# Fitting an antibody to an NTF2 domain

This site poses a mixed chemical problem. Its helices and strands offer greasy and aromatic side chains, while neighbouring loops present both positive and negative charges. A binder has to cover the first kind of surface without stranding the polar groups of the second. The target is an NTF2 domain-containing protein from Mortierellaceae, and the binder is an antibody Fv.

Target sequence: MLHAQIAAGFSQTYFDIVKNDSNPKDFTNFYRADSLLNVNAKPVAGVDNICKELAGVYSSMRLLNTVTLSQPSEKDILVVVAGRSEKISGDETLSVSHTFLLKSIDGTKDFYVLNHVMAYKDL

Starting heavy and light chains: VH: EVKLLESGPGLVQPSQTLSLTCTVSGFSSFSTEVSWVRQPPGKGLEWIAAIILDGVKEYNSALKSRLSINRDTSKSQVFLKMNSLQTEDTAIYFCTRSGEGSAFGYWGPGTMVTVSS VL: DIQMTQSPPSLSASLGDKVTITCQASQDISKYLAWYQQKPGKAPRQLIRYASKLQLGTPSRFSGSGSGRDFSFSISNVASEDIASYYCLQYDDPYTFGAGTKLEIK

Backbone model:
């Protein structure tokens, strides 16, 4: 199914960046001015703010592995990622969940992340 | 700035395999789609194949059994192979890029491929 | 596969005329239709996306309309630089060009 292939490719591209380089600028191409991020119920809006928040969160942990699922909604794709990470400041392993709404731009296969919900237990 | 440039063999014989390269500059690696579109002399445009990300591929159903599209992101290149060439495969072959909500918004100048014995 | 029927295959207009080209899809494609201009020896140029959205740099005398299965493209006040072939493209699933329309100025 095409949506599953796109979701898998998105997840691989996105989380390869998380594993190798968490510079804020590396995330700017995924988000737009109307994008919204929630990290543990903390809302973040604006591309620069979103990218800075993500870089901060991702640099505090080391991603170990992910599992990706997806569902289509017309031209959009809901992507759900179950991740496991290790905190940099300790030996604690965390479950980190992500939900991305990949919004199709005018019905094309050009996507951006309209909504991103990230949840993990912050100790 | 987005620029696309096709390269190919020019003249090929029937039954051979066509290999085309599209070099793309100035595009983002996320969600960028590159397609091949051909135009036989004096005729209309025909979409052939597309590649999204590193491995999401779509093919024109009439040509699918003869086509392979691949991408090398490190070299900003997209490759098209077409097996079992026939004279009706003679065409200008364009690579084109989608983006910013525009399907096929950026085009290369095209490369002529003539299939003749 | 989605078929696109574009009409007419050619037309001849005088400077200042309004011309209309149509495309009909074999199934509902919502507004996922674009229009391209191609001048002889050149690559196509997208004029309109999403049935009616003008691309940056497209003169306002070009317009598009329609949704579902029936789409129209018009040029008001035809100018000599409008001599070209015009194509519709459906991009709902996956891609189909119309057969094209050659515009000539008489």
């Amino acid at each position: 199914m095409l949506h599953a292939q796109i979701a898998a490719g998105f997840s691989q591209t996105y989380f390869d960046i998380v594993k190798n380089d968490s510079n804020p600028k590396d995330f700017t191409n995924f988000y737009r001015a109307d994008s919204l991020l929630n990290v543990n119920a903390k809302p973040v809006a604006g591309v620069d703010n979103i990218c800075k928040e993500l870089a901060g969160v991702y640099s505090s942990m080391r991603l170990l592995n992910t599992v990706t699922l997806s569902q289509p909604s017309e031209k959009d794709i809901l992507v759900v990622v179950a991740g496991r990470s290790e905190k940099i400041s300790g030996d604690e392993t965390l479950s980190v969940s992500h939900t991305f709404l990949l919004k199709s731009i005018d019905g094309t296969k050009d996507f951006y992340v309209l909504n991103h919900v990230m949840a993990y237990k912050d100790l | 700035e987005v620029k696309l440039l096709e390269s190919g063999p020019g003249l090929v014989q029937p039954s051979q395999t066509l290999s085309l390269t599209c070099t793309v500059s100035g595009f983002s690696s996320f969600s960028t789609e590159v397609s091949w579109v051909r135009q036989p002399p004096g005729k209309g445009l025909e979409w052939i194949a597309a590649i999204i990300l590193d491995g999401v591929k779509e093919y024109n159903s009439a040509l699918k059994s003869r086509l392979s599209i691949n991408r090398d992101t490190s070299k900003s290149q997209v490759f098209l192979k077409m097996n079992s060439l026939q004279t009706e495969d003679t065409a200008i072959y364009f690579c084109t890029r989608s983006g910013e909500g525009s399907a096929f918004g950026y085009w290369g100048p095209g490369t002529m491929v003539t299939v003749s014995s | 596969d989605i078929q696109m029927t574009q009409s007419p295959p050619s037309l001849s207009a005088s400077l200042g005329d309004k011309v209309t080209i149509t495309c009909q899809a074999s199934q509902d494609i919502s507004k996922y239709l674009a229009w391209y201009q191609q001048k002889p020896g050149k690559a196509p140029r997208q004029l309109i996306r999403y049935a009616s959205k003008l691309q940056l740099g497209t003169p306002s005398r070009f317009s598009g309309s329609g949704s579902g299965r029936d789409f129209s493209f018009s040029i008001s006040n035809v100018a000599s630089e409008d001599i070209a072939s015009y194509y519709c493209l459906q991009y709902d699933d996956p891609y189909t060009f119309g057969a094209g329309t050659k515009l000539e100025i008489k």

All structures and binding outcomes here are computed predictions, not measurements. Numbering is sequential along each chain rather than by an antibody scheme. Each design is built from, and compared with, the parent sequence, meaning the best one so far.

## Design 1

How would heavy G55V in CDR-H2 and light Q55E in CDR-L2 change the interaction with the target?

Prediction: They would strengthen it, and both carry forward. Heavy position 55 only grazes target Gln5 before and after, light position 55 makes no lasting contact, and light Tyr50 stops resting on target Asp106. These contacts do not explain the gain.

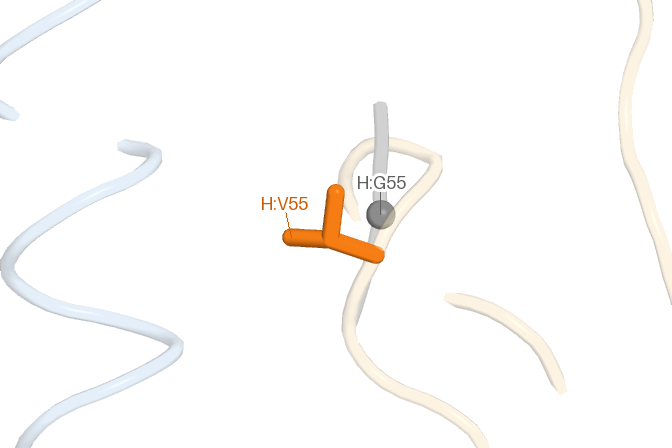
Heavy G55V has no target residue near enough to draw; close-ups show old side chains in gray, new ones in orange and target residues in blue. In every panel, a dashed line is a polar contact in that particular model; the discussion ignores those that don't recur across predictions.

## Design 2

Do heavy G101S in CDR-H3 and light Y32F in CDR-L1 weaken or strengthen the binder's grip?

Prediction: They weaken it greatly. Light Phe32 keeps the tyrosine's contacts with target Lys75 and Gly107 and adds Asp106. Heavy Ser101, like the glycine, only skims the target, but heavy Ser31 loses its hydrogen bond to the target Phe111 backbone. Either mutation could be responsible.

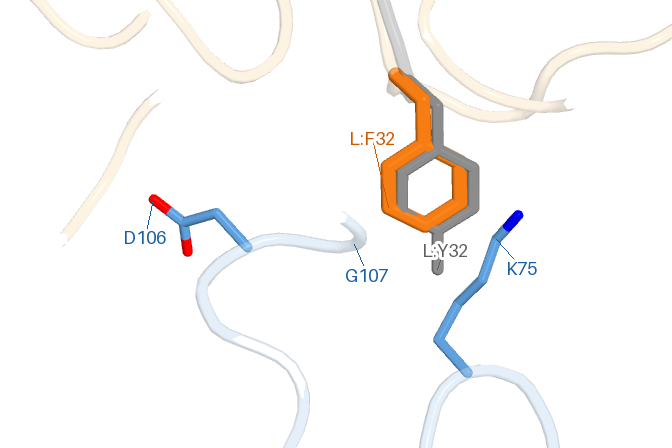
Light Y32F beside target Lys75, Asp106 and Gly107.

## Design 3

Do heavy S29E and F30Y, both in CDR-H1, improve, impair or maintain binding?

Prediction: They likely impair it severely. Heavy Ser29 hydrogen-bonds to target Asp110, whereas glutamate, which shares that residue's charge, makes no stable contact. Heavy Phe30 nestles against target Phe10, Phe30, Leu102 and Phe111; tyrosine keeps only the first two. Heavy Ser98 gains a bond to Asp110, apparently too little compensation.

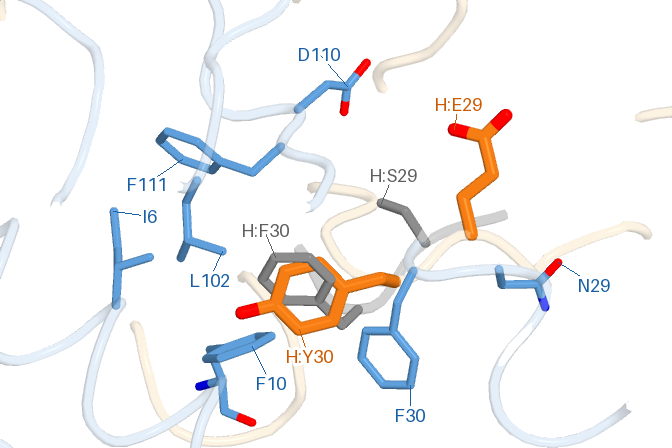
Heavy F30Y and S29E with target Phe10, Phe30, Leu102, Asp110 and Phe111.

## Design 4

How would heavy L53I in CDR-H2 and light Y91Q in CDR-L3 affect the interaction?

Prediction: They would weaken it sharply. Heavy Leu53 lies against target Ile6 and Gly9, but isoleucine, which branches nearer the backbone, only brushes that helix. Light Tyr91 covers target Gly107 and Thr108 and hydrogen-bonds to the Asp106 backbone; glutamine retains just glancing contact. Losing two close fits probably outweighs a new salt bridge from heavy Glu33 to target Lys109.

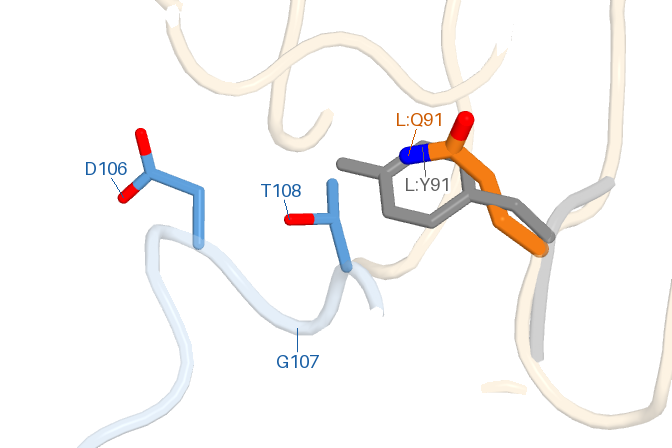
Light Y91Q beside target Asp106, Gly107 and Thr108.

## Design 5

Do heavy G99L and S102D in CDR-H3 loosen or tighten the grip?

Prediction: Neither; it is essentially unchanged, and the parent sequence stays. Heavy position 99 grazes target Asp110 either way, and position 102 gives up only a faint touch on Thr108. Heavy Glu100 now sits near the like-charged Asp110 without evident cost.

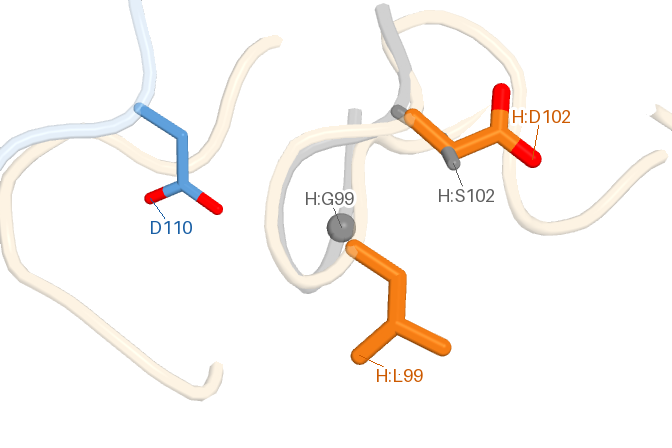
Heavy G99L and S102D, shown with target Asp110.

## Design 6

Is binding improved, impaired or maintained by heavy F30Y with heavy E58D in CDR-H2?

Prediction: It is likely much impaired. This time heavy Tyr30 hydrogen-bonds to the backbone of target Phe111 and Tyr112, though it again leaves Leu102. Heavy Asp58, one carbon shorter than glutamate, loses the salt bridge to target Lys109, and heavy Ser29 releases Asp110. The new bonds evidently do not offset these losses.

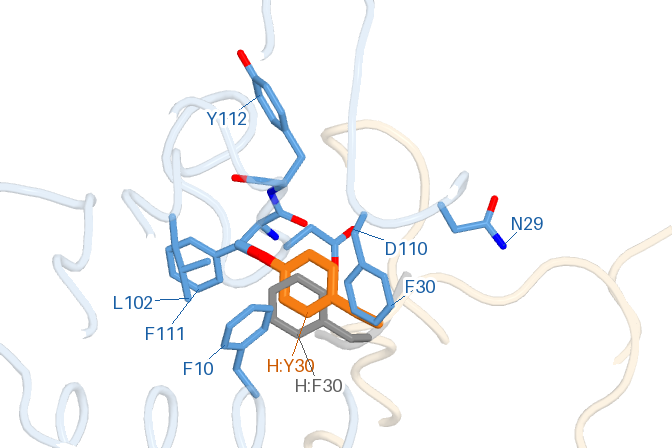
Heavy F30Y among target Phe10, Phe30, Leu102, Phe111 and Tyr112.

## Design 7

How would heavy F30S and light Y32N alter the interaction?

Prediction: They would weaken it drastically. Small polar groups replace one ring in the target's hydrophobic cluster and another against target Lys75 and Gly107. Lost packing is a plausible cause, but the modelled complex is too uncertain to show new contacts.

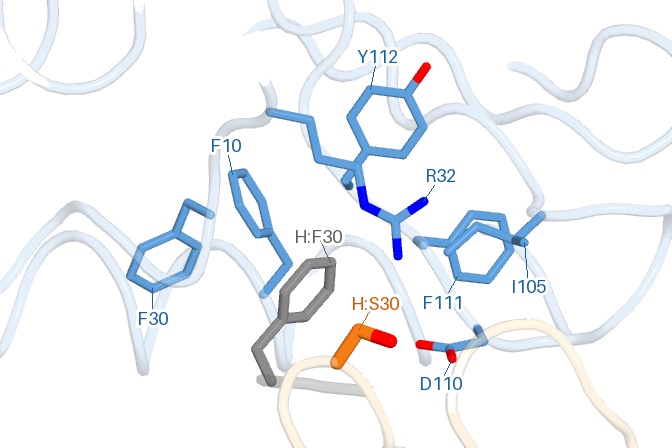
Heavy F30S, overlaid on the parent's pose, near target Phe10, Phe30, Phe111 and Tyr112.

## Design 8

Does heavy G101A alone weaken or strengthen the grip?

Prediction: It weakens it greatly, leaving no reliable binding arrangement. The glycine only skims target Ile105 and Thr108, yet adding one methyl group is costly. Together with the serine in design 2, this suggests that CDR-H3 needs glycine's small size or backbone freedom here.

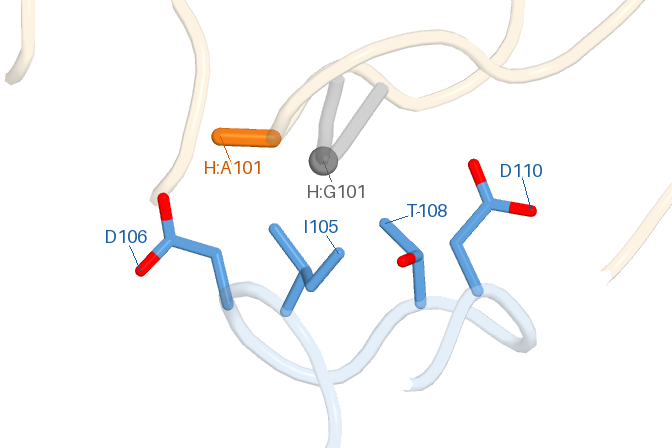
Heavy G101A near target Ile105, Asp106, Thr108 and Asp110.

## Design 9

Does light Y32L improve, impair or maintain binding?

Prediction: It likely maintains it, and the parent sequence is kept. Leucine rests against target Lys75 and Gly107 just as tyrosine does. Nonpolar bulk appears sufficient, with no need for the ring or its hydroxyl.

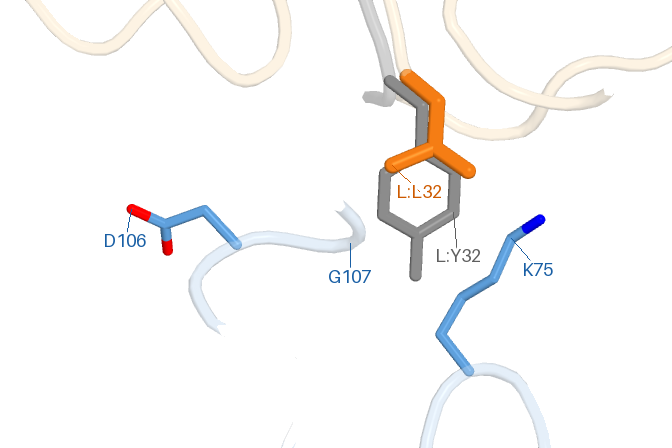
Light Y32L beside target Lys75, Asp106 and Gly107.

## Design 10

How would heavy T32Q in CDR-H1 change the interaction?

Prediction: It would strengthen it, so this becomes the parent sequence. Neither threonine nor glutamine holds on to the target, but nearby heavy Phe30 adds target Tyr112 to its partners. Glutamine may act indirectly, by adjusting how the loop presents that ring.

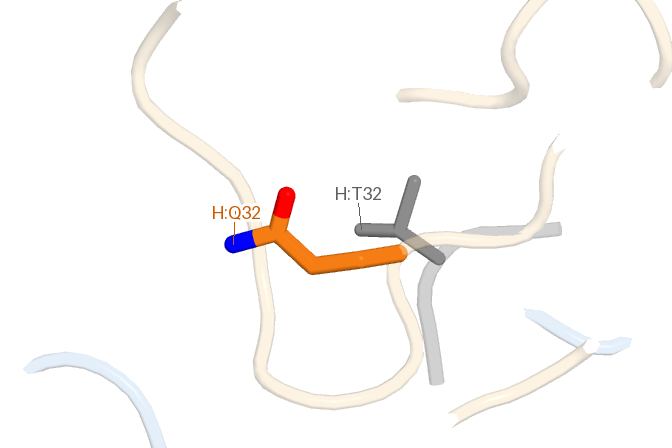
Heavy T32Q, with no target residue close enough to draw.

## Design 11

Does light Y95G in CDR-L3 tighten or loosen the grip?

Prediction: It loosens it greatly. Light Tyr95 hydrogen-bonds to target Lys109, and glycine has no side chain to take over. Heavy Glu58 gains packing against that lysine, but the missing bond, and perhaps the missing bulk, seem to matter more.

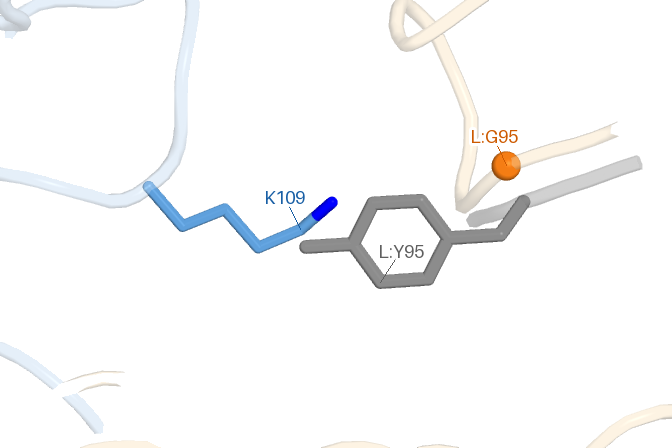
Light Y95G beside target Lys109.

## Design 12

Are heavy F30H and S102T likely to improve, impair or maintain binding?

Prediction: They likely impair it severely. Histidine, smaller and more polar than phenylalanine, keeps only target Phe30 from the hydrophobic cluster, while heavy Thr102 stays peripheral. Heavy Ser29 and Glu100 lose their hydrogen bonds to target Asp110, and heavy Ser31 loses its bond to the Lys109 backbone. Poorer packing may unsettle these neighbours, though the two mutations are not separated.

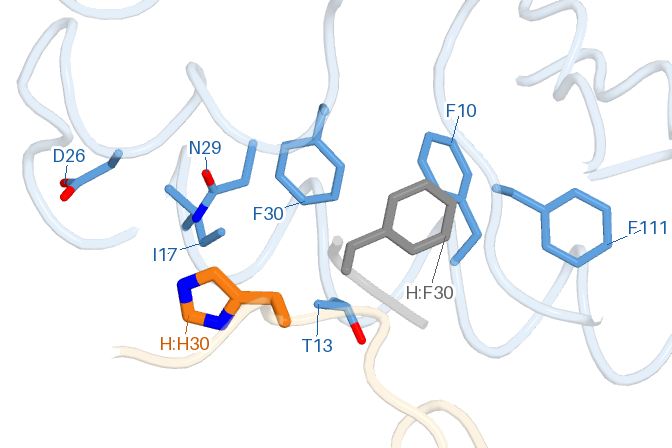
Heavy F30H near target Phe10, Asn29, Phe30 and Phe111.

## Design 13

How would heavy D54E and V55T in CDR-H2 affect the interaction?

Prediction: They would strengthen it, and both join the parent sequence. Heavy position 54 has no lasting target contact as either acid, and threonine drops the valine's slight touch on target Gly9. A polar group may suit exposed position 55, but the contacts offer no explanation.

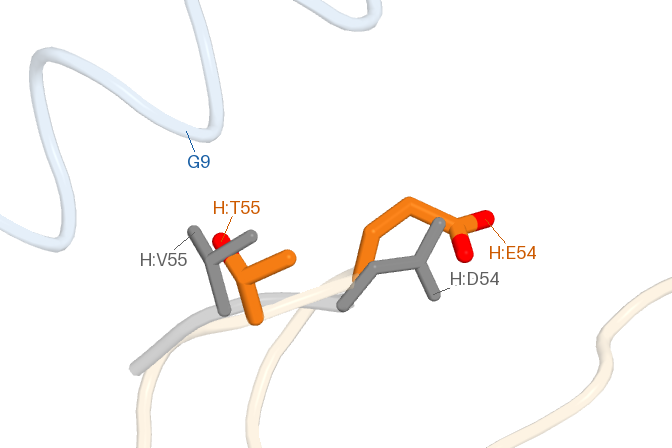
Heavy V55T and D54E, shown with target Gly9.

## Design 14

Do heavy L53Y and E58W weaken or strengthen the grip?

Prediction: They weaken it greatly. Heavy Tyr53 keeps the leucine's contacts with target Ile6, Gly9 and Phe10. Heavy Trp58 lies against target Leu2 and Lys109 but cannot replace the salt bridge. Light Tyr95 and heavy Ser31 also lose their hydrogen bonds to Lys109, suggesting that packing is a poor substitute for that lysine's polar partners.

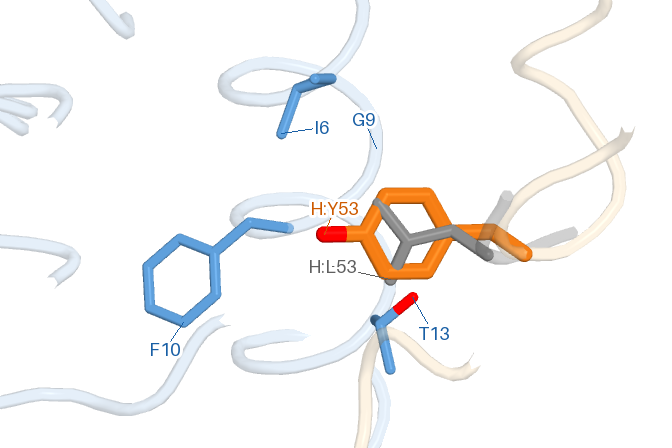
Heavy L53Y against target Ile6, Gly9, Phe10 and Thr13.

## Design 15

Does heavy S98R in CDR-H3 improve, impair or maintain binding?

Prediction: It likely impairs it severely. Where serine only brushes target Asp110, arginine forms a salt bridge and also hydrogen-bonds to Thr108. Heavy Glu100 pairs with target Arg32 as well. However, heavy Ser29 loses its bond to Asp110, heavy Ser31 its bond to Lys109, and heavy Leu53 its packing on Ile6. The long side chain may win its contacts by displacing more valuable ones.

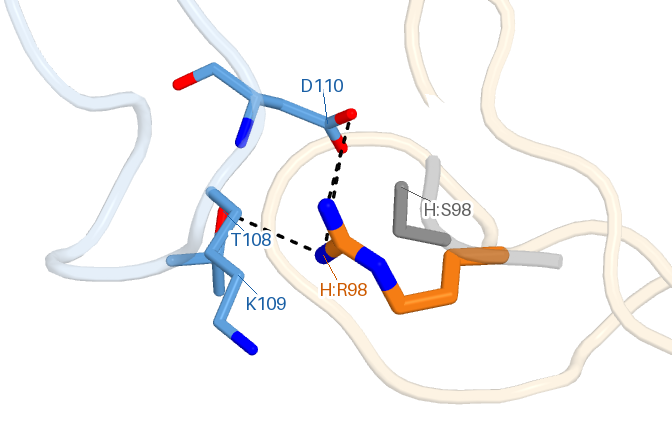
Heavy S98R beside target Thr108, Lys109 and Asp110.

## Design 16

How would heavy F30L and the light framework mutation R49T change the interaction?

Prediction: They would weaken it. Leucine reaches only target Phe30 and Phe111 within the cluster, and heavy Ser31 trades its bonds to the Lys109 and Phe111 backbone for one to Asp110. Light Thr49, short and neutral, gives up the arginine's salt bridge to target Asp106. Both mutations may contribute.

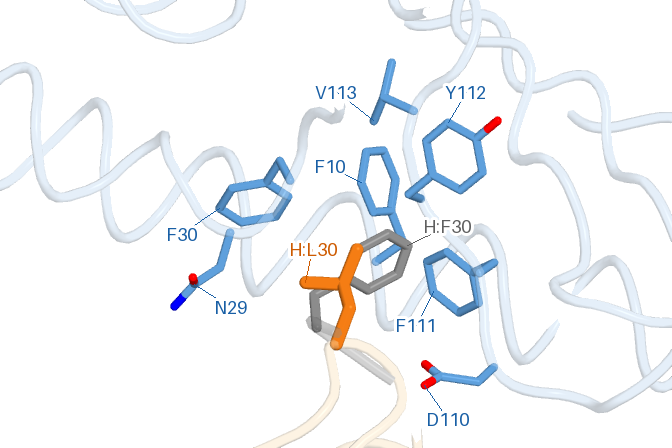
Heavy F30L near target Phe10, Phe30, Phe111 and Tyr112.

## Design 17

Do heavy E100I in CDR-H3 and light Y32H loosen or tighten the grip?

Prediction: They loosen it greatly, so the parent sequence stands. Light His32 preserves contact with target Lys75 and Gly107. Heavy Ile100 loses the backbone hydrogen bond to target Asp110, perhaps because its branching shifts the loop. Histidine's polarity could also play a part.

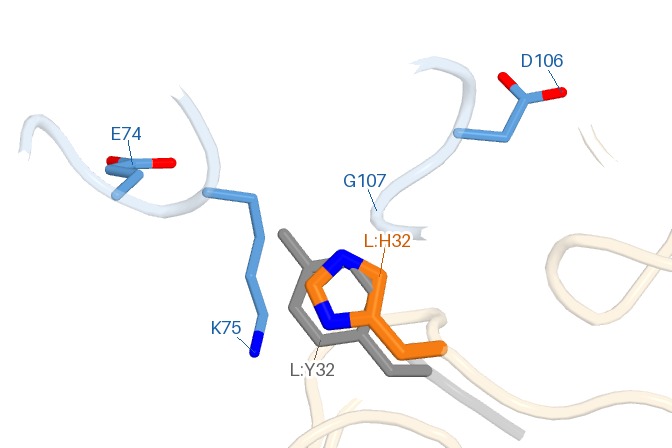
Light Y32H beside target Glu74, Lys75, Asp106 and Gly107.

## What this target wants

Design 13 is the best overall, with a confidently modelled interface and far better predicted binding than the start. It carries heavy T32Q, D54E and G55T, plus light Q55E.

Final sequence: VH: EVKLLESGPGLVQPSQTLSLTCTVSGFSSFSQEVSWVRQPPGKGLEWIAAIILETVKEYNSALKSRLSINRDTSKSQVFLKMNSLQTEDTAIYFCTRSGEGSAFGYWGPGTMVTVSS VL: DIQMTQSPPSLSASLGDKVTITCQASQDISKYLAWYQQKPGKAPRQLIRYASKLELGTPSRFSGSGSGRDFSFSISNVASEDIASYYCLQYDDPYTFGAGTKLEIK

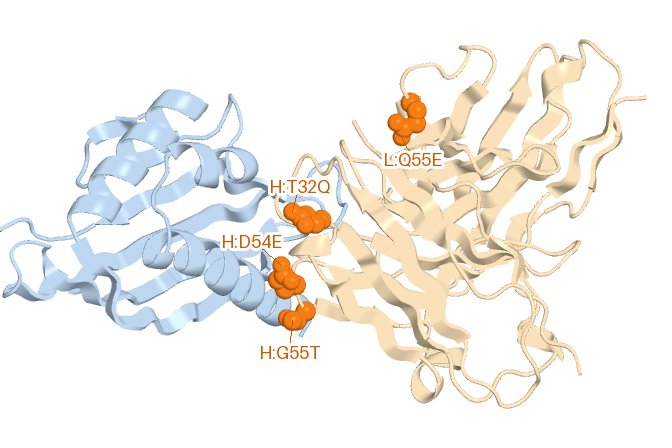
The final complex, with the target in pale blue, the binder in pale orange and side chains that differ from the start as orange spheres.

The predictions favor keeping the direct contacts and varying their surroundings, since none of the retained mutations holds the target itself. For the hydrophobic surface, they favor phenylalanine at heavy 30, against target Phe10, Phe30, Leu102, Phe111 and Tyr112, and leucine at heavy 53, along the helix. Every replacement at these positions fares worse, although always alongside another mutation.

Around the target's loops, they favor matched polar partners: heavy Glu58 and light Tyr95 for Lys109, light Arg49 and Lys53 for Asp106, and light Asp92 for Lys75. Heavy Ser29 and the heavy Glu100 backbone bond to Asp110, and heavy Ser31 to the target backbone. Light Tyr91 covers Gly107 and Thr108, while light 32 accepts tyrosine or leucine.

The clearest things to avoid, by these predictions, are adding a side chain at heavy Gly101, stripping away light Tyr95, and placing arginine at heavy 98, where a new salt bridge comes at the expense of established contacts.